Designing a minibinder against TATDN2

The target is the putative deoxyribonuclease TATDN2 from a bilaterian animal, and the sequence used may be a single domain of it. The binding site is a mostly helical surface where arginines lie among aromatic and polar side chains.

Target sequence: MDVQKIVFRRQIQLALEMKKPLVIHCRDAEDDCLQILQEMVPRNYKIHCHCFTGDYSGAQRWMEAFPRLYIGLTPMVTYRQCVQTHNVARYLPLNKLLLETDAPYFLPKKIPKEEMALSHPGMAITVAERVAFFRQCSVQEVLQACRSNMRDMYGI

Starting binder, 64 residues: MARVLEYINDDIVLVEFEDEAGELARRRLMIIDEDDDELKVDGTYDGKALILTVPVNRALLRRR

Co-folded model of the target and the binder:
């Protein structure tokens, strides 16, 4: 049995016992993570798919499995070469979006250093601006949706 | 044929192109790759991804 799967299952069990929102960071094993979540987690549980680096079809599979799931978009949406993240920004329903300010430490492919985003206080606005660009909507619409989603997910 | 009308900033260009209906359209598109002579750009038109390859416009770059 994969040690990572055992730890993942234990973390899920603890979150469920504490009745806390479930924050998931799954890289390169999305099918395995989704299978385990579907085995252990009630369908309508609140989930934050943290640091999402997949494509839109992957996001759709997660949202179909868990209707109260949110997709966390990172500063990767500002990277020129991350077209799959651009597509997620373009098509993801705004009521499923959370904005994240830290770039992933482990990128899905090599990105030139000059294009890597650095975390800073204005990064949330920068990510929101790029999402608004691909969606052809206002930055205020993106920020308002994210604030509403954060309140639903975390009660804040 | 698509062409750059304006360099908005380091990442975004205004591009004129002919859409599927044969009409001229203009959109701000994001530069996702470039070489000496061409830009590859990405944006949204009519609710769908629009990816084009357009020539660099060196005359406009001099105005920067």
């Amino acid at each position: 049995m994969d040690v990572q799967k055992i730890v993942f299952r234990r973390q899920i069990q603890l979150a469920l016992e504490m009745k806390k929102p479930l924050v998931i960071h799954c890289r390169d094993a999305e099918d395995d993570c989704l299978q385990i979540l579907q085995e252990m987690v009630p369908r309508n549980y609140k989930i934050h798919c943290h640091c999402f680096t997949g494509d839109y079809s992957g996001a759709q599979r997660w949202m179909e499995a868990f209707p109260r799931l949110y997709i966390g978009l990172t500063p990767m949406v500002t990277y020129r070469q991350c077209v799959q993240t651009h597509n997620v920004a373009r098509y993801l329903p705004l009521n499923k979006l959370l904005l994240e300010t830290d770039a992933p430490y482990f990128l899905p492919k090599k990105i030139p250093k000059e294009e890597m985003a650095l975390s800073h206080p204005g990064m949330a606005i920068t990510v929101a601006e790029r999402v608004a660009f691909f969606r052809q909507c206002s930055v205020q619409e993106v920020l308002q949706a994210c604030r509403s989603n954060m309140r639903d997910m975390y009660g804040i | 044929m698509a062409r750059v009308l304006e360099y908005i900033n380091d990442d975004i260009v205004l591009v004129e192109f002919e859409d599927e209906a044969g009409e001229l359209a203009r959109r701000r598109l994001m530069i996702i790759d470039e070489d000496d002579d061409e830009l590859k750009v990405d944006g949204t038109y009519d609710g769908k991804a629009l990816i084009l390859t357009v020539p660099v416009n060196r005359a406009l770059l001099r105005r920067r």

Every structure and change in binding described here comes from a computer model's assessment of predicted interfaces, and none is measured. Each variant makes three swaps in the baseline, meaning the best design so far. Residues belong to the binder unless marked as the target's.

1. What happens with R28M, T44N and A49S? In strand 3, R28 grazes target F133. T44, in strand 4, lies against target R90 and Q136 and hydrogen bonds to both, as well as to the target F134 backbone. A49, in strand 5, rests on target R90 and bonds through its backbone to target Y91. The variant scores far below the starting design, which remains the baseline. The model cannot place it reliably, so its contacts are unknown. Disturbed packing around target R90 is a plausible cause, though no single swap can be blamed.

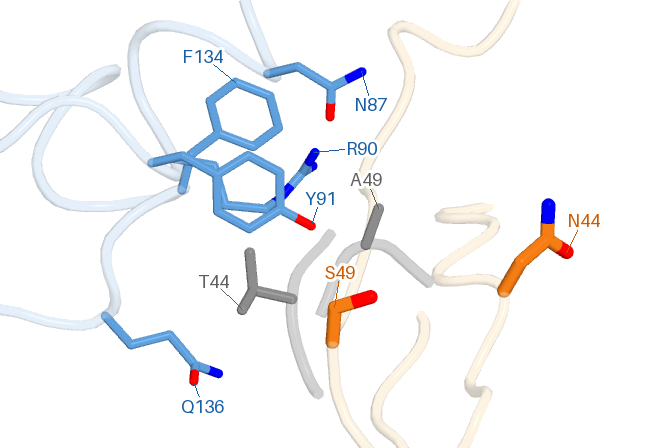
T44N and A49S overlaid on the baseline pose near target R90, Y91, F134 and Q136, with old side chains gray, new ones orange and target residues blue. The close-ups each come from a single predicted structure, whose polar contacts are dashed; the description keeps to bonds found in a majority of the models.

2. How do L5V, R28P and A49T fare? L5, in strand 1, has no lasting target contact, R28 skims target F133, and A49 meets target R90 and Y91. These swaps are predicted to impair binding severely and are dropped. No dependable complex emerges. Proline removes a backbone hydrogen bond donor and may disrupt strand 3, while branched threonine may crowd the space that alanine fills.

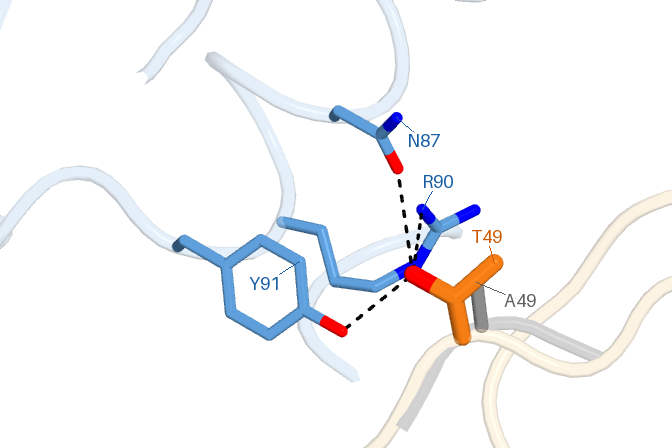
A49T beside target N87, R90 and Y91.

3. What do D10E, R28N and D35S do? Loop residue D10 hydrogen bonds through its backbone to target R80, R28 brushes target F133, and D35 sits in a loop without a steady target partner. The variant scores above the baseline and replaces it. E10 keeps the backbone bond along with the negative charge, N28 still brushes target F133, and S35 gains no partner. These contacts do not explain the gain.

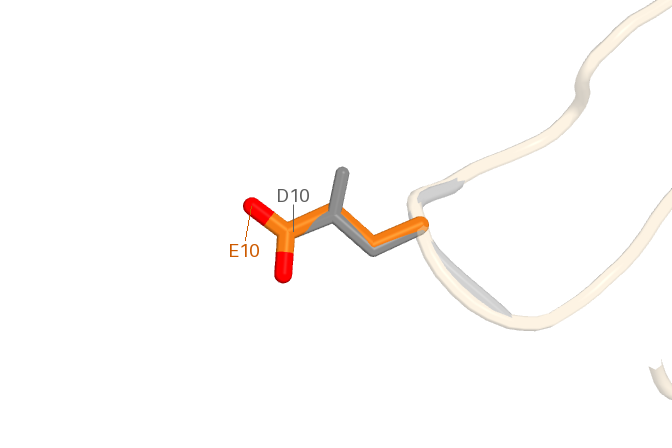
The D10E swap, with no target residue near enough to draw.

4. What follows from L29M, E38T and L61P? L29, in strand 3, lightly touches target F133, while E38 in strand 4 and L61 in a loop make no regular contact. Together the swaps are predicted to improve binding, and all are carried forward. M29 touches the target just as lightly, and the other two add no contacts. Any benefit may be indirect, perhaps through the binder's own fold.

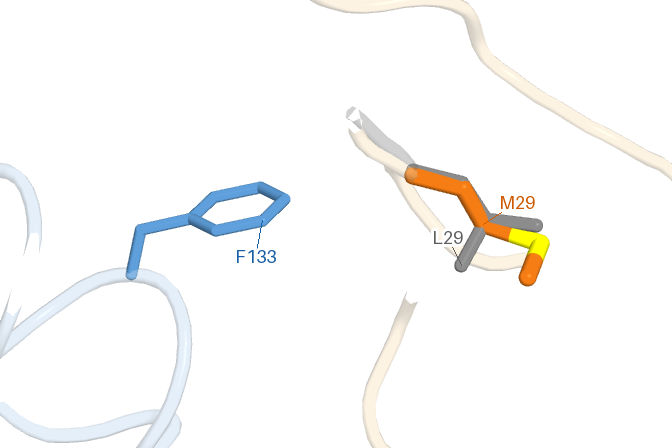
L29M next to target F133.

5. How does the design respond to A21D, L24I and D46N? A21 and D46 lie in loops and L24 in strand 3, and none consistently meets the target. The variant scores about level with the baseline, which is kept. The new residues also stay out of the interface, which probably explains why the changes in charge and shape are tolerated.

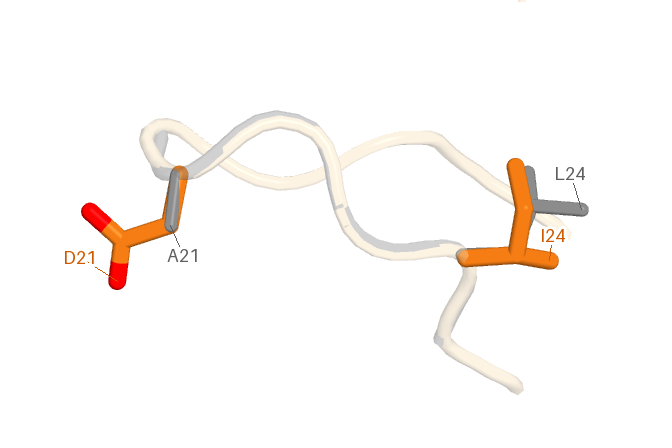
A21D and L24I, with no target residue within drawing range.

6. What comes of E10M, I31M and D42N? The E10 backbone bonds to target R80, and I31, in strand 3, leans on that same arginine. D42, in strand 4, forms a hydrogen bond with target H86 and a salt bridge with target R90. A large impairment of binding is predicted, so the baseline stands. The variant's position on the target is uncertain. Asparagine resembles aspartate in shape but lacks the charge for a salt bridge, making D42N a reasonable suspect, although both other swaps could disturb the hold on target R80.

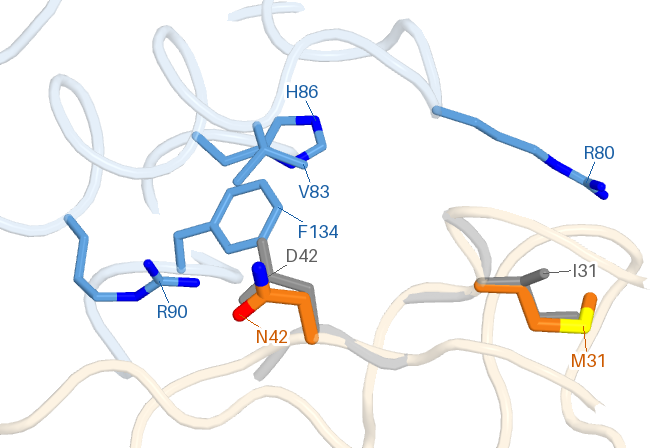
D42N and I31M overlaid on the baseline pose near target R80, H86 and R90.

7. What if D42N comes with R27F and I31G? R27, in strand 3, just reaches target Q136, I31 lies against target R80, and D42 engages target H86 and R90. This combination scores far below the baseline and is discarded. Again there is no trustworthy pose. The shared D42N strengthens the suspicion that the charge matters, but both variants also replace I31, and glycine there would remove its side chain and could loosen the strand.

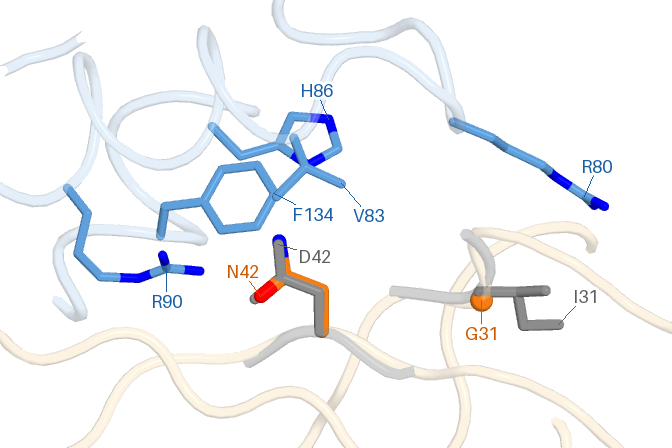
D42N and I31G set onto the baseline pose, with target R80, V83, H86 and R90.

8. Where do D11W, I32N and A49Y lead? Loop residue D11 forms salt bridges with target R80 and R130. I32, in strand 3, nestles against target R80 and V83, and A49 adjoins target R90 and Y91. The swaps are predicted to impair binding greatly, and none is kept. With no reliable structure to inspect, chemistry suggests three causes: tryptophan removes a complementary charge, asparagine makes a hydrophobic contact polar, and tyrosine puts a ring where a methyl group fits.

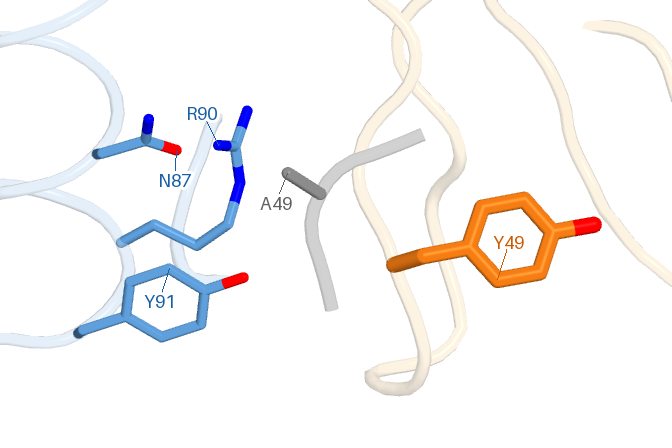
A49Y overlaid on the baseline pose beside target N87, R90 and Y91.

9. What is the effect of A2P, N9D and A59G? A2 and A59 are loop residues, N9 is in strand 1, and none holds a steady contact with the target. Scoring above the baseline, this variant takes its place. The new residues make no steady contacts either, so the reason is unclear. The added negative charge might suit an arginine-rich site from a distance, or the loop swaps might alter the binder's flexibility.

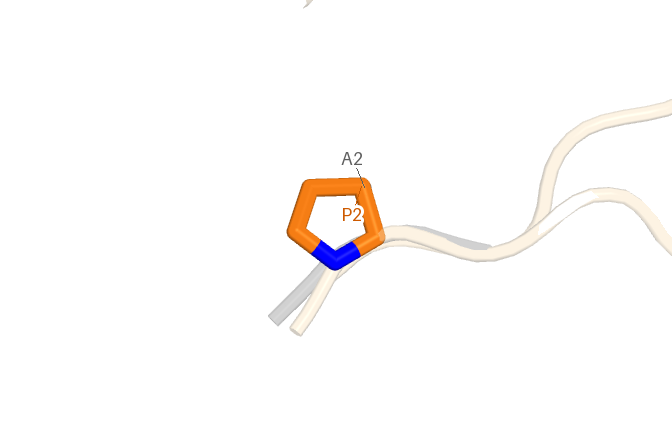
A2P, with the earlier binder overlaid on the variant's pose and no target residue near enough to draw.

10. How do M29A, G43A and A49P turn out? M29 grazes target F133. G43, in strand 4, makes a backbone hydrogen bond to target R90, and A49 rests on that arginine while bonding to target Y91. The variant scores far below the baseline and is set aside. A29 still grazes target F133, but A43 loses its bond. P49 stays against target R90 without the bond to target Y91, consistent with proline's lack of a backbone NH. Elsewhere, M30 parts from target R130, I32 from target R80, and D42 loses its bond to target H86. D11 gains packing against target R80, but the binder's R62 brings a like charge near that arginine. Disturbing strands 4 and 5 may shift the wider interface.

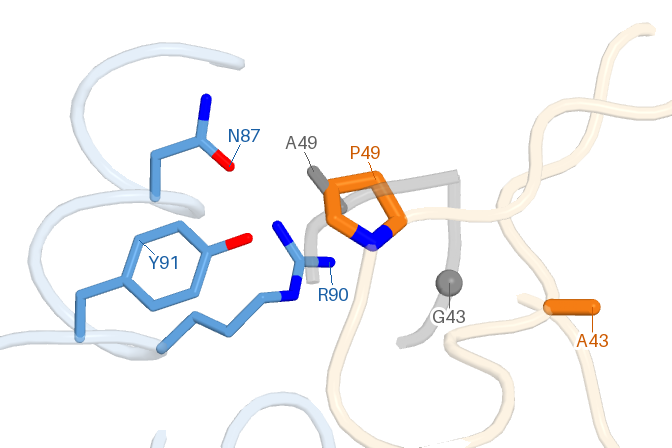
A49P and G43A near target N87, R90 and Y91.

11. What do A21D, L24I and D46N do on the present baseline? The two loop positions and the strand 3 position still have no stable target partners. Predicted binding is essentially unchanged, and the swaps are not adopted. The new side chains form no steady contacts. The binder's R62 approaches target R80 here too, which suggests that this pairing of like charges is not enough to explain the large drop in variant 10.

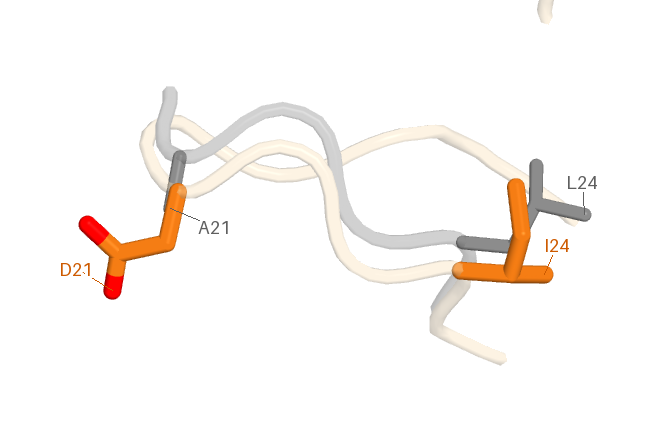
The A21D and L24I swaps, with no target residue close enough to show.

12. What results from D11E, R27Q and D42Y? D11 now forms a salt bridge only with target R80, R27 skims target Q136, and D42 pairs with target H86 and R90. The baseline stays, as this variant scores far below it. The model settles on no convincing pose. Tyrosine adds bulk and removes the charge facing target R90, a loss common to every replacement tried at position 42. Glutamate keeps the charge at position 11, but its extra length could also contribute.

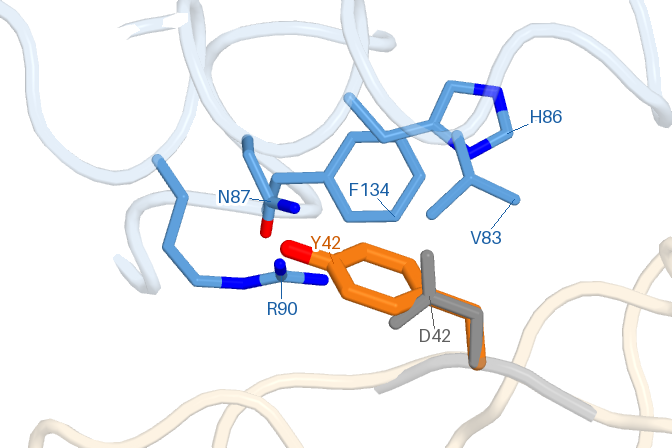
D42Y overlaid on the baseline pose among target H86, N87, R90 and F134.

13. What happens when E10D, N28R and T38E restore three starting residues? E10 bonds through its backbone to target R80, N28 brushes target F133, and T38 has no regular partner. The variant scores about the same as the baseline, which is retained. Contacts at all three positions are unchanged, as suits a backbone bond that either acid can supply. The gains in variants 3 and 4 may therefore owe more to their other swaps, though effects here could also cancel.

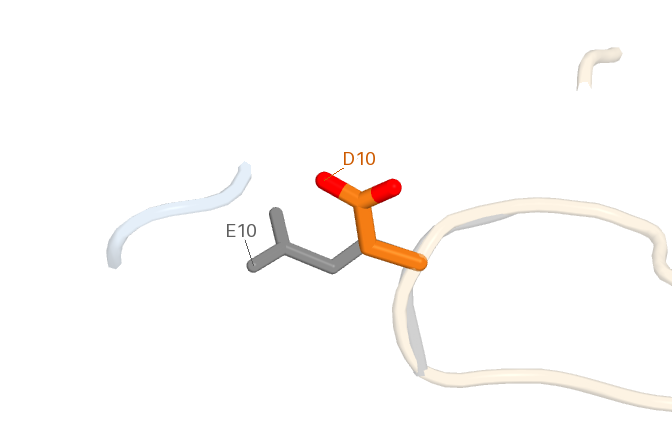
E10D, with the earlier binder overlaid on the variant's pose and no target residue in drawing range.

14. How do E10A, K48S and I51Y compare with the baseline? E10 has its backbone bond to target R80. In strand 5, K48 lightly contacts target R90 and Y91, and I51 just reaches target V83. The set is predicted to impair binding sharply and is dropped. No reliable placement is found. Alanine could in principle keep the backbone bond, so lost negative charge near target R80 or crowding by tyrosine may be responsible, and K48S cannot be excluded.

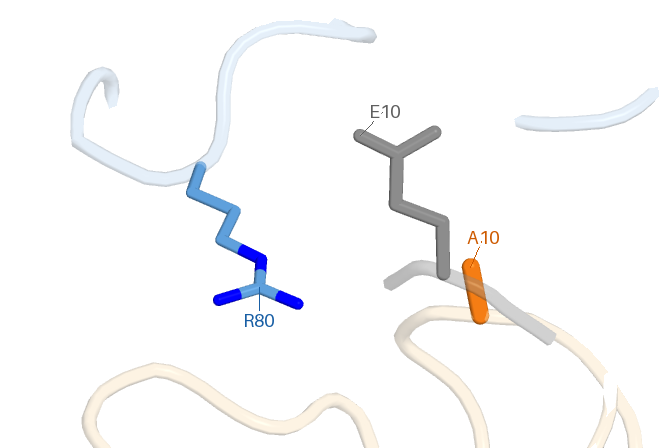
E10A beside target R80.

15. What about the consecutive swaps G47A, K48E and A49Y? Loop residue G47 grazes target Y91, K48 skims target R90 and Y91, and A49 engages both more closely. They score far below the baseline and are not carried forward. The bound arrangement is unresolved. An acid near target R90 might seem attractive, but tyrosine may be too large at position 49, as suspected in variant 8, and replacing glycine may strain the loop.

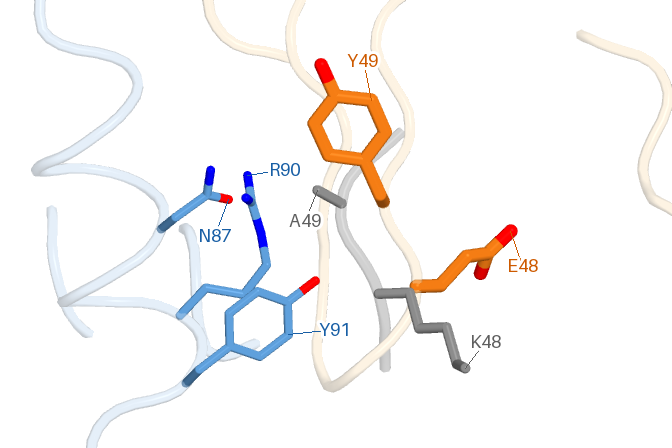
A49Y and K48E set onto the baseline pose near target N87, R90 and Y91.

16. What do D11K, K48L and I51F bring? D11 holds its salt bridge to target R80, K48 brushes target R90 and Y91, and I51 grazes target V83. The model predicts heavily impaired binding, leaving the baseline in place. It offers no dependable pose. Lysine would turn attraction to target R80 into repulsion, a likely contributor, while an aromatic ring at position 51 may fit poorly.

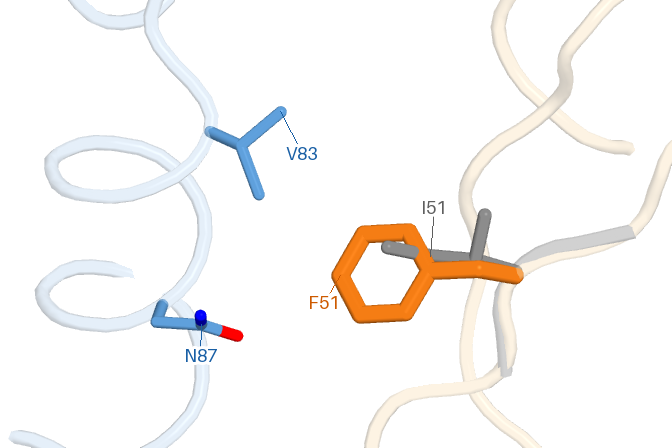
I51F overlaid on the baseline pose next to target V83 and N87.

The best design overall is variant 9, which scores far above the start and has a confidently predicted interface. It carries D10E, R28N and D35S, then L29M, E38T and L61P, then A2P, N9D and A59G.

Its sequence: MPRVLEYIDEDIVLVEFEDEAGELARRNMMIIDESDDTLKVDGTYDGKALILTVPVNRGLPRRR

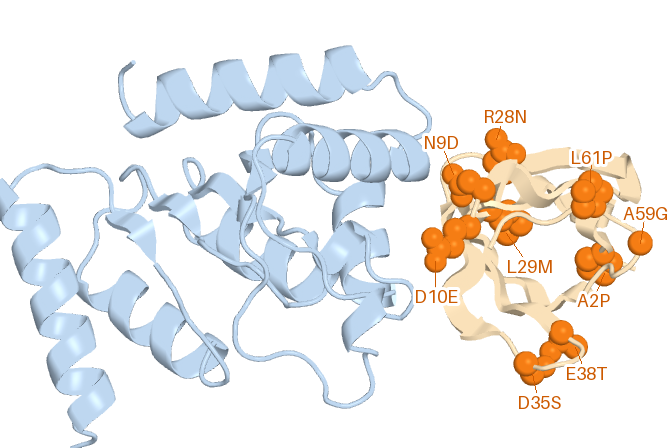
The whole final complex, with the target pale blue, the binder pale orange and side chains that differ from the start as orange spheres.

The predictions favor a binder that meets the target's arginines with both acids and nonpolar packing. Around target R80, that means salt bridges from D11 and E34, a backbone bond from position 10, where either acid serves, and branched hydrophobic side chains at I31 and I32. Flexible, nonpolar M30 lies against target R80, H86, R130, F133 and F134, with I12 also covering target F133. I12, M30 and E34 are never swapped, so their roles rest on modelled contacts alone. Around target R90, the favored set is an acid at 42, glycine at 43, a hydrogen-bonding threonine at 44 and a small alanine at 49.

Because the swaps come in threes, the cautions for single positions are inferences. The predictions argue against removing or reversing the negative charges at 10, 11 and 42, replacing the isoleucines at 31 and 32, enlarging 43 or 49, and placing aromatic rings at 51. They favor keeping these central contacts and varying the edge of the interface and positions beyond it.